# Sequence changes in a nanobody against an ImmA/IrrE family metallo-endopeptidase

## The starting design and how it sits

The target is an ImmA/IrrE family metallo-endopeptidase from Bacillota, and the chain shown may be one domain of it. The binder is a nanobody of 113 residues. Structures and outcomes alike are computed, so the binding effects reported here, however plausible, are predictions and not measurements. Residues are numbered sequentially along each chain, so nanobody positions may differ from those of standard antibody schemes.

Target sequence: MDIKDILFGFLFEIAKEYKLDVNLEEPGSPIPTCVVPEDRNIFLNYTDVGERKQAFQFAHELGHYLNGDQERCDCDSAILDIKIEYYADRTATKLILKGLSKNSIYFSNLYDLMEICAIPFNMVDCVNELITNQYPSLIASFN

Starting design: QVQLQESGGGLVQPGGSLRLSCAASGTSFNPNAMGWYRQAPGKERELVASITMGGTTNYAESVEGRFTISRDNVKNTLYLQMNSLKPEDTAMYYCRDFVDLSWGQGTQVTVSS

This is the structural model for those sequences.
């Protein structure tokens, strides 16, 4: 299995533990990727989403749920809050690195890890902190 | 690695109260979503209560109104206040970090007359 499939399976088991229903939308569905925490539903719409980005997108919605954020399915009703999105990405990044560690997936450098896992560039300090403090073996040159 | 250590279990009569503690170590001060599970003999481990990073709580129907999950981010400690205990609450209780996926060793709660 490639990295995308391994990470997706990892995230799916986490969602299952939390009794979240994960709904993979059919191509072209009008339902956006989002989480409805009160119904314990995650919707994943991968229309026009490259395979490389799919695991992180899933982790981002799990991040909203684990952070206690409100429903994010309606852009018109949501106030864009840079801090809420940042913390969702931060939790998503923690989950991705845990998934890599549990599955013994290693990289030669931090930037290749971030590119392949589609971790946003504004998470670079978070990734560096996690590698340094928790997952030094994920990066071969980090010793 | 995150290390979790439960305490506060014991023997108590029906209607009594206990407070479980879970001390977390080996992590930064970034709080993760956490929860309490329990496993009675011959049964599967079940989620009892959870708390998100932002403080939102959830409870299993069987304990709602009787149990309260809380945390102290300064002490890095998760709590479960258990009131109005019933024999059905007898189980090993486990602390879990939902992001790091670590478990504690468990603490036994026994409710018996």
């Amino acid at each position: 299995m490639d990295i995308k499939d391994i990470l997706f399976g990892f995230l799916f088991e986490i969602a299952k533990e939390y009794k979240l229903d994960v709904n993979l939308e059919e191509p072209g569905s009008p339902i956006p990727t989002c989480v409805v925490p009160e119904d314990r539903n995650i919707f994943l719409n991968y229309t026009d989403v490259g395979e490389r980005k799919q695991a992180f997108q899933f982790a981002h919605e799990l991040g909203h749920y684990l952070n206690g954020d409100q429903e994010r399915c309606d852009c018109d009703s949501a106030i864009l809050d840079i801090k809420i999105e940042y913390y969702a990405d931060r939790t998503a990044t923690k989950l991705i690195l845990k998934g890599l560690s549990k599955n013994s997936i290693y990289f030669s450098n931090l930037y290749d890890l971030m590119e392949i896992c589609a971790i946003p560039f504004n998470m670079v300090d978070c990734v560096n902190e996690l590698i340094t403090n928790q997952y030094p073996s994920l990066i071969a040159s980090f010793n | 690695q995150v290390q979790l250590q439960e305490s506060g279990g014991g023997l108590v009569q029906p209607g009594g109260s206990l407070r479980l503690s879970c001390a977390a170590s080996g992590t930064s001060f970034n709080p993760n979503a956490m929860g309490w599970y329990r496993q009675a003999p011959g049964k599967e481990r079940e989620l009892v209560a959870s708390i998100t990073m932002g403080g939102t709580t959830n409870y299993a129907e069987s304990v709602e109104g009787r149990f309260t999950i809380s945390r102290d981010n300064v002490k890095n400690t998760l709590y479960l206040q258990m009131n109005s205990l019933k024999p059905e609450d007898t189980a090993m209780y486990y602390c879990r970090d939902f992001v790091d996926l670590s478990w504690g060793q468990g603490t036994q709660v026994t409710v018996s007359s």

In the starting model the nanobody lies across a largely helical surface. In CDR1, the binder's Asn32 hydrogen-bonds to the target's Lys94 and Ala33 rests on Leu66. In CDR2, Thr52 touches Leu66 and Gly68, while Met53 and Gly54 pair backbone to backbone with Leu66 and Asn67. CDR3 supplies most of the rest: Arg96 forms a salt bridge with Glu17, Phe98 covers Tyr18 and Leu66, Val99 lies against Lys94 and Leu95, Asp100 pairs with Lys98, and Leu101 enters a greasy patch of Phe10 and Ile14. Framework Tyr37 also reaches Glu17.

Each candidate below is compared with the parent sequence, meaning the best design so far.

## T27S and F98Y

The first candidate combines T27S, at the edge of CDR1, with F98Y in CDR3. Logged T27S and F98Y: predicted affinity for the target much worsened, so the parent sequence stands. Thr27 makes only marginal contact with the target's Gln134, whereas Phe98 covers Tyr18 and Leu66. The candidate yields no reliable placement, so its new contacts cannot be read. The added hydroxyl of Tyr98 may sit poorly in a greasy contact, but the two changes are not separated.

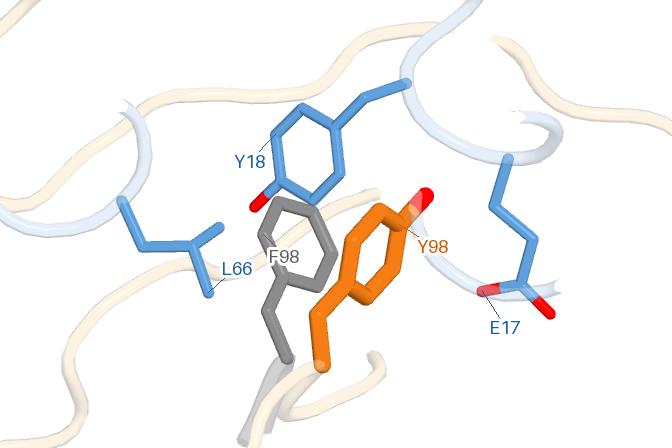
Close-up of F98Y, with the old side chain in gray, the new one in orange and the target's Glu17, Tyr18 and Leu66 in blue. Dashes in these pictures mark polar contacts in a single prediction; only those that persist from model to model count as bonds in the text.

## R96Y and F98Y

This candidate changes two CDR3 residues, R96Y and F98Y. The target bound by this variant is predicted to associate far less readily than with the parent sequence, which is kept. Arg96 holds a salt bridge with the target's Glu17, and tyrosine has no positive charge with which to replace it. That loss probably contributes, although Tyr98 is present too and the model gives no dependable pose.

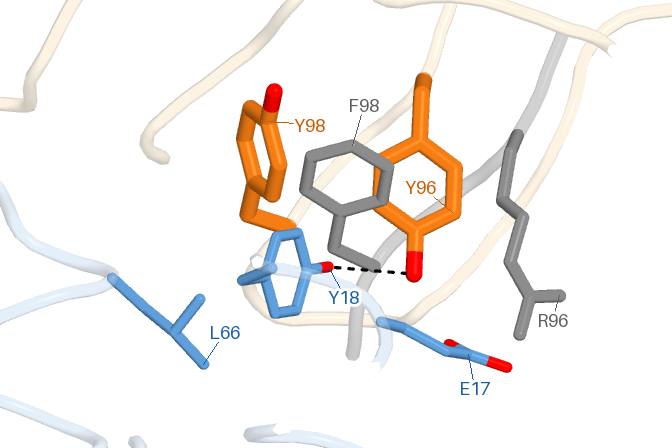
Close-up of R96Y and F98Y beside the target's Glu17, Tyr18 and Leu66.

## P31E

The single change P31E lies in CDR1. It would seem that P31E leaves predicted affinity for the target much higher, and it is carried forward. Pro31 has no lasting contact with the target. Glu31 forms salt bridges with Arg90 and Lys94 and rests against Tyr87, while the binder's Val99 gives up its contact with Leu95. The likely reason is charge: an acid now faces two basic residues.

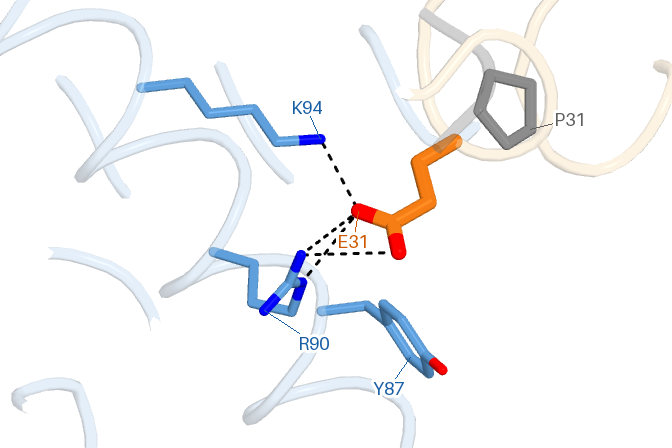
Close-up of P31E beside the target's Tyr87, Arg90 and Lys94.

## D100Q

The change D100Q falls in CDR3. D100Q is likely, relative to the parent sequence, to be strongly detrimental to binding the target, and it is dropped. Asp100 forms a salt bridge with the target's Lys98, receives support from a backbone hydrogen bond to the same residue, and hydrogen-bonds to Gln134. Glutamine is polar but uncharged, so the loss of the salt bridge is a reasonable explanation. The candidate has no trustworthy pose to confirm it.

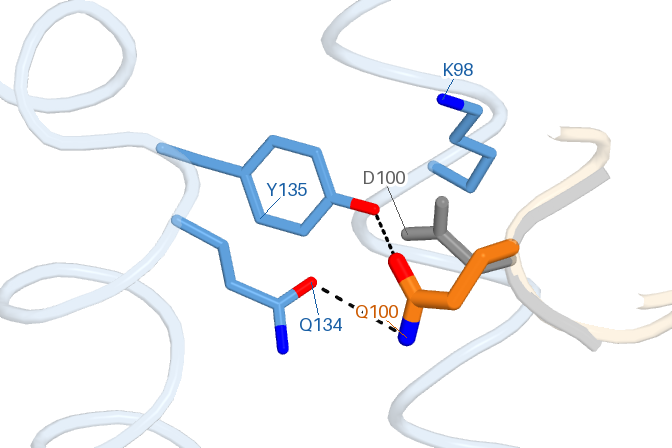
Close-up of D100Q beside the target's Lys98, Gln134 and Tyr135.

## N32H and F98L

This candidate pairs N32H in CDR1 with F98L in CDR3. Logged N32H and F98L: predicted affinity for the target improved, and both changes are carried forward. His32 keeps the hydrogen bond to the target's Lys94 and adds packing against it. Leu98 gives up Leu66 but stays on Tyr18, where its backbone now hydrogen-bonds. Nearby, the binder's Tyr37 packs on Glu17 and Leu47 reaches Tyr18, while Glu31 loses Tyr87 and Thr52 loses Asn67. The smaller Leu98 may allow a closer fit around Tyr18, but this candidate alone cannot divide the credit.

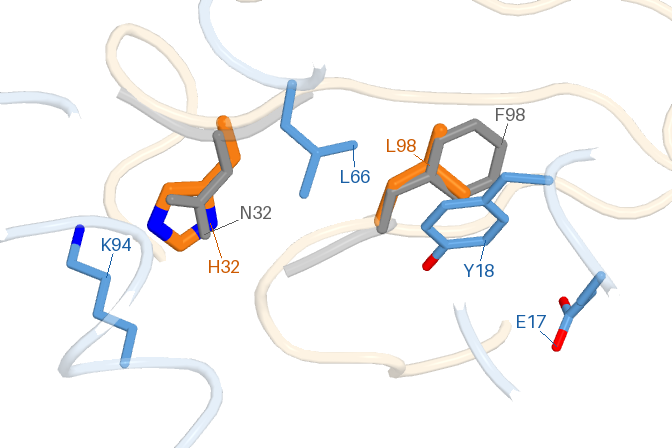
Close-up of N32H and F98L beside the target's Glu17, Tyr18, Leu66 and Lys94.

## L98F

The change L98F restores phenylalanine in CDR3 while His32 remains. The target bound by the L98F variant is predicted to associate far less readily than with the parent sequence, so Leu98 stays. Phe98 regains packing on the target's Leu66 and keeps Tyr18, but its backbone hydrogen bond to Tyr18 disappears, as does the contact from the binder's Leu47. With His32 in place, the smaller leucine appears to suit this spot better than the bulky aromatic ring.

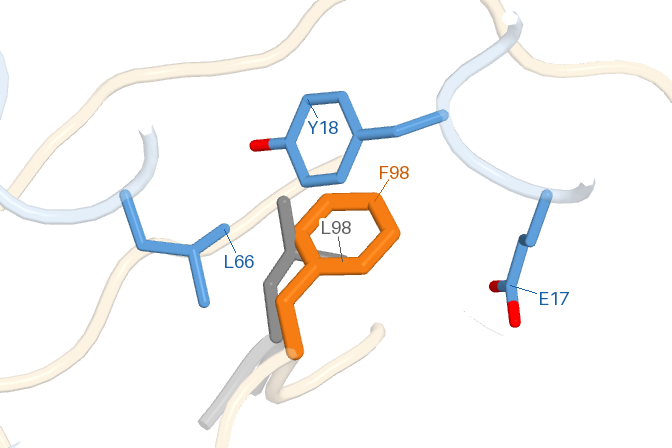
Close-up of L98F beside the target's Glu17, Tyr18 and Leu66.

## A33S

The change A33S is in CDR1. It would seem that A33S leaves predicted affinity for the target much lower, and the parent sequence is retained. Ala33 rests on the target's Leu66. Ser33 does the same and adds a side-chain hydrogen bond to that residue's backbone, while the binder's Leu47 loses Tyr18. The listed contacts do not account for so large a drop; a polar group beside a greasy leucine may carry a cost they do not show.

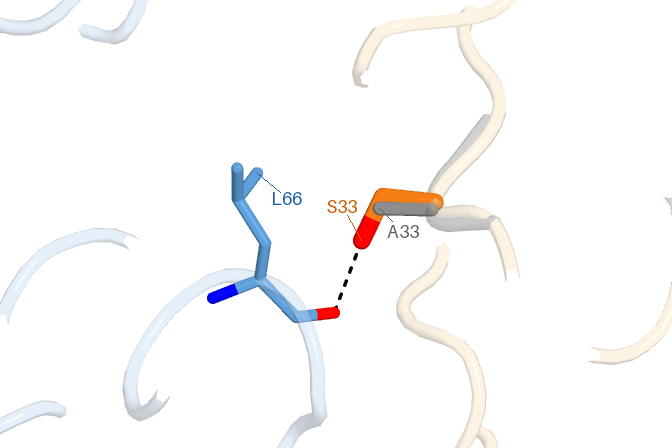
Close-up of A33S beside the target's Leu66.

## L98F and D100F

Here L98F is joined by D100F, both in CDR3. The pair is likely, relative to the parent sequence, to be strongly detrimental to binding the target, and neither change is kept. Phe98 again covers Tyr18 and Leu66 without the backbone bond to Tyr18. Phe100 retains its backbone bond to the target's Lys98 but exchanges the side-chain hydrogen bond to Gln134 for packing on Leu130 and Gln134. L98F is costly by itself, so the share due to Phe100 is unclear, though it cannot offer the negative charge of aspartate to Lys98.

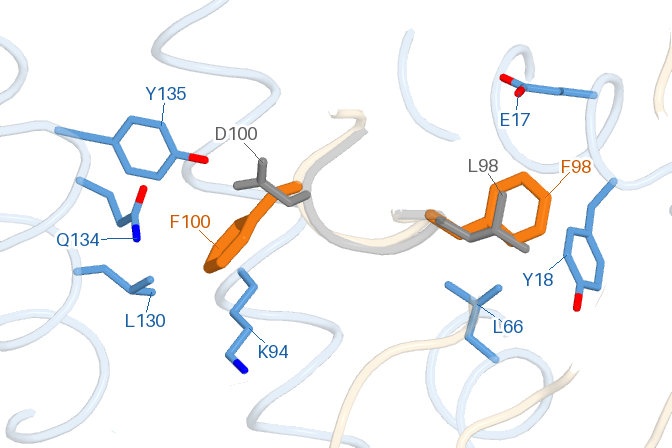
Close-up of L98F and D100F beside target residues including Tyr18, Leu66, Lys98's neighbour Lys94, Leu130 and Gln134.

## V99I and L101F

Both changes, V99I and L101F, enlarge greasy side chains in CDR3. Logged V99I and L101F: predicted affinity for the target worsened, and the parent sequence stands. Ile99 adds Leu66 to the contacts with Thr91 and Lys94, and Phe101 adds Leu95 to those with Phe10, Ile14 and Lys98. Yet Asp100, between them, loses its hydrogen bonds to Lys98 and Gln134, and Met53 loses its backbone pairing with Leu66. The extra bulk may disturb these polar contacts; which change matters more is unresolved.

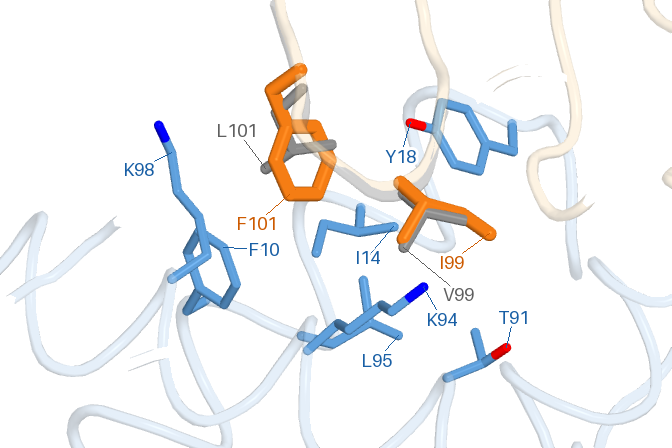
Close-up of V99I and L101F beside the target's Phe10, Ile14, Thr91, Lys94, Leu95 and Lys98.

## T52I and N58E

This candidate alters CDR2 twice, with T52I and N58E. The target bound by this variant is predicted to associate less readily than with the parent sequence, which remains in place. Ile52 leaves the target's Leu66 and Gly68 for Tyr65. Glu58 gains a salt bridge with Arg40, where Asn58 has only marginal contact. Elsewhere Gly54 loses its backbone pairing with Asn67 and Asp100 its bond to Gln134. The new charge pair evidently does not offset the other effects, but the changes are not tested apart.

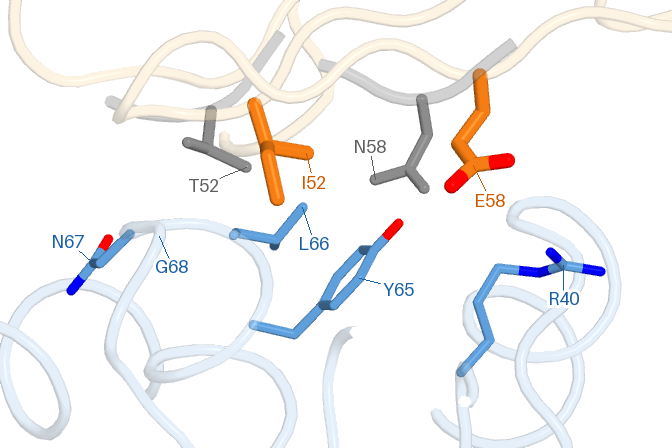
Close-up of T52I and N58E beside the target's Arg40, Tyr65, Leu66, Asn67 and Gly68.

## E31L

The change E31L returns to CDR1. It would seem that E31L leaves predicted affinity for the target much lower, so Glu31 is kept. Glu31 has salt bridges with the target's Arg90 and Lys94; Leu31 has neither and only grazes Asn67. Asp100 also loses its bond to Gln134. A greasy side chain cannot answer the positive charge here, which probably explains much of the decline.

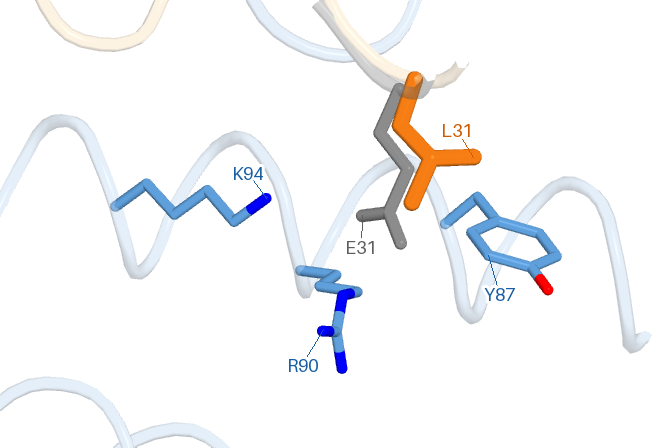
Close-up of E31L beside the target's Tyr87, Arg90 and Lys94.

## R96F

The change R96F tests CDR3 position 96 alone. R96F is likely, relative to the parent sequence, to be strongly detrimental to binding the target, and it is not adopted. Arg96 forms a salt bridge with the target's Glu17, which an uncharged phenylalanine cannot make. Losing that charge pair is the simplest inference, although the candidate settles into no reliable pose.

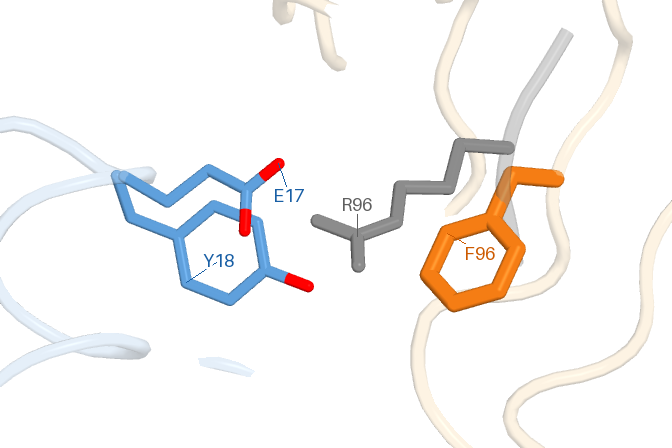
Close-up of R96F beside the target's Glu17 and Tyr18.

## R96Y and L98F

This candidate joins R96Y to L98F in CDR3. Logged R96Y and L98F: predicted affinity for the target much worsened, and the parent sequence stays. Tyr96 finds no stable partner in place of Glu17. Phe98 still packs on the target's Tyr18 but lacks the backbone bond, and contacts from the binder's Tyr37, Leu47 and Asp100 thin out. The missing positive charge at 96 probably adds to the cost already seen for L98F, though the shares remain unknown.

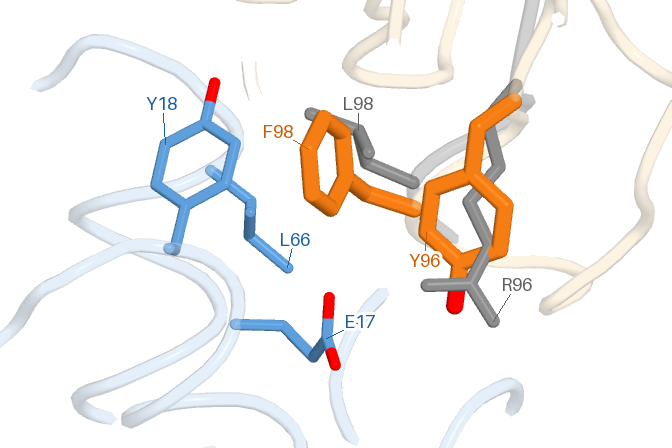
Close-up of R96Y and L98F beside the target's Glu17, Tyr18 and Leu66.

## R96K and L98E

The CDR3 changes here are R96K and L98E. The target bound by this variant is predicted to associate far less readily than with the parent sequence, and both are set aside. Lys96 preserves the salt bridge with the target's Glu17. Glu98 packs on Tyr18 and hydrogen-bonds to it, but the binder's Tyr37 loses its contacts with Glu17. A charged side chain may be a poor substitute for greasy Leu98, although the effect of Lys96 is not isolated.

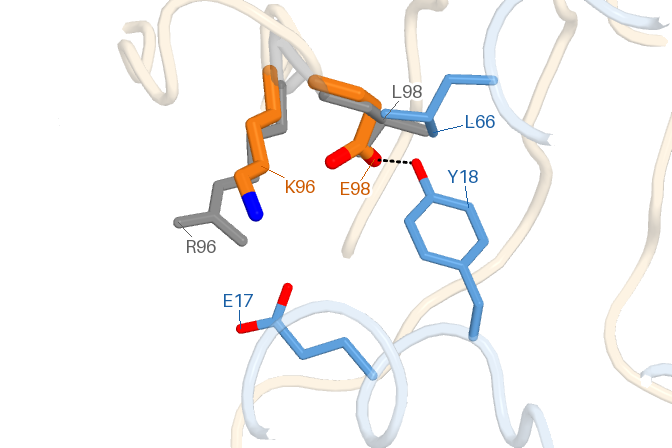
Close-up of R96K and L98E beside the target's Glu17, Tyr18 and Leu66.

## E31F and H32Y

Two neighbouring CDR1 residues change, E31F and H32Y. It would seem that the pair leaves predicted affinity for the target much lower, and the parent sequence is kept. Phe31 has no stable contact in place of the salt bridges to Arg90 and Lys94, and Tyr32 exchanges Lys94 for packing on Asn67. The backbone pairings of Met53 and Gly54 with the target also vanish. Loss of the acid at 31 is a likely contributor; the part played by Tyr32 is uncertain.

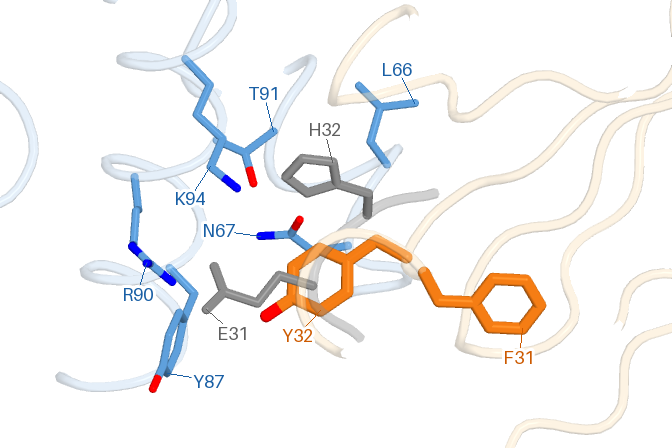
Close-up of E31F and H32Y beside the target's Asn67, Tyr87, Arg90 and Lys94.

## S28Q

The change S28Q sits early in CDR1. S28Q is likely, relative to the parent sequence, to be neutral for binding the target, and it is not carried forward. Ser28 scarcely meets the target's Lys94, while Gln28 hydrogen-bonds to both Arg90 and Lys94. Against this, Leu47 loses Tyr18 and Asp100 loses Gln134, so gains and losses may roughly cancel.

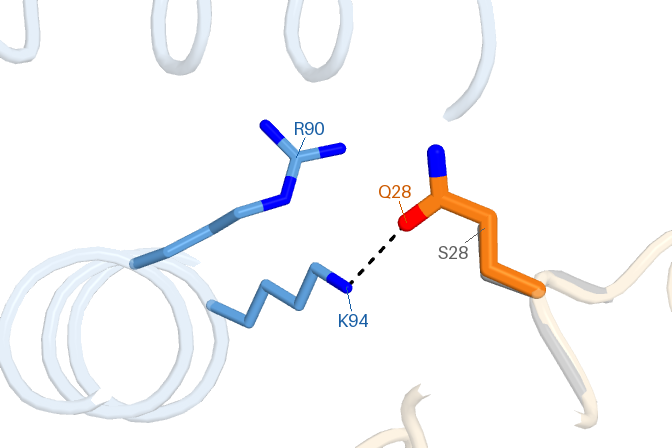
Close-up of S28Q beside the target's Arg90 and Lys94.

## G54N and N58D

This candidate makes two CDR2 changes, G54N and N58D. Logged G54N and N58D: predicted affinity for the target improved, and both are carried forward. Asn54 keeps the backbone pairing with the target's Asn67, and its side chain adds a hydrogen bond to that residue's backbone, packing against it and a hydrogen bond to Asp69. Asp58 forms a salt bridge with Arg40, and Thr52 regains Asn67. New polar and charged contacts plausibly explain the gain, but the credit is shared.

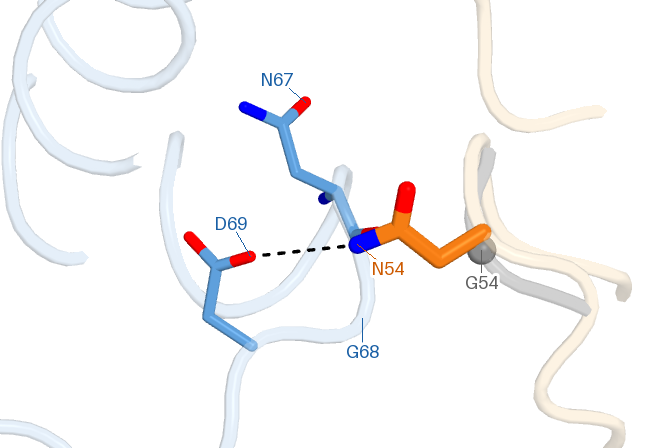
Close-up of G54N beside the target's Asn67, Gly68 and Asp69.

## E31P and N54G

This candidate reverses two earlier changes, E31P in CDR1 and N54G in CDR2. The target bound by this variant is predicted to associate less readily than with the parent sequence, which is retained. Pro31 lacks the salt bridges to Arg90 and Lys94, and Gly54 keeps only its backbone pairing with Asn67. His32, Thr52 and Met53 each lose a packing contact as well. The missing charge and side-chain polarity probably both matter, in unknown proportion.

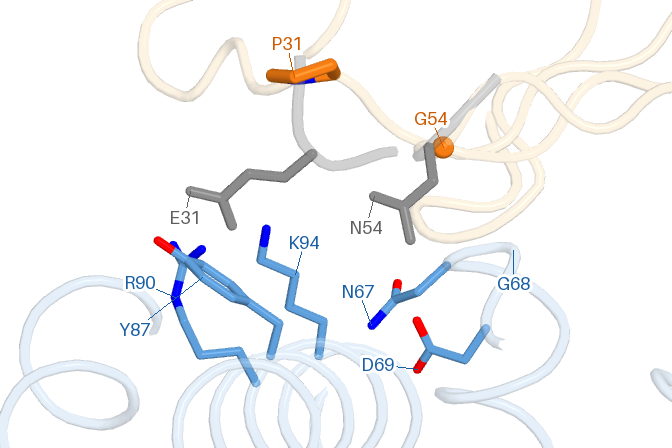
Close-up of E31P and N54G beside the target's Asn67, Asp69, Arg90 and Lys94.

## The best design

The best design carries P31E, N32H, F98L, G54N and N58D, and its predicted affinity is far better than that of the starting design. Its modelled interface is confident.

Best design: QVQLQESGGGLVQPGGSLRLSCAASGTSFNEHAMGWYRQAPGKERELVASITMNGTTDYAESVEGRFTISRDNVKNTLYLQMNSLKPEDTAMYYCRDLVDLSWGQGTQVTVSS

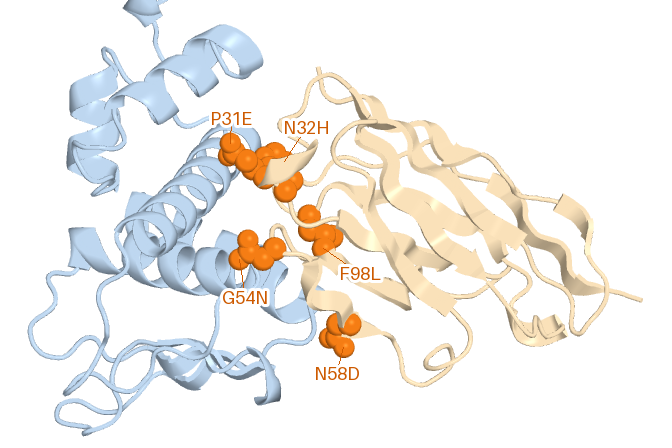
The whole final complex, with the target in pale blue, the binder in pale orange and the side chains that differ from the start as orange spheres.

## What this target wants from a binder

The predictions favor a binder that matches the target's charges while keeping a compact greasy contact between them. The clearest case is position 31, where glutamate faces Arg90 and Lys94; leucine alone is much worse, and phenylalanine and proline also fare poorly within pairs. At 96, arginine opposite Glu17 is favored and phenylalanine is strongly disfavored. Lysine keeps the salt bridge, but its own merit is untested. At 100, aspartate suits Lys98 and Gln134, and the uncharged glutamine is much worse.

Position 98 favors leucine against Tyr18, at least with His32 present. Phenylalanine is much worse there, and the pairs containing tyrosine or glutamate also do badly. Alanine at 33 is preferred to serine, for reasons the contacts leave open. Val99 and Leu101 are best left at their present size, since enlarging both together lowers predicted affinity.

In CDR2, Asn54 beside Asn67 and Asp69, together with Asp58 opposite Arg40, is favored as a pair. An acid at 58 is no guarantee, because Glu58 makes the same salt bridge in a candidate that also carries Ile52 and does worse. His32 is likewise supported only in company with Leu98. The main things to avoid are removing a charge that already has a partner, and adding bulk or polarity to the greasy contacts on the strength of extra contacts alone.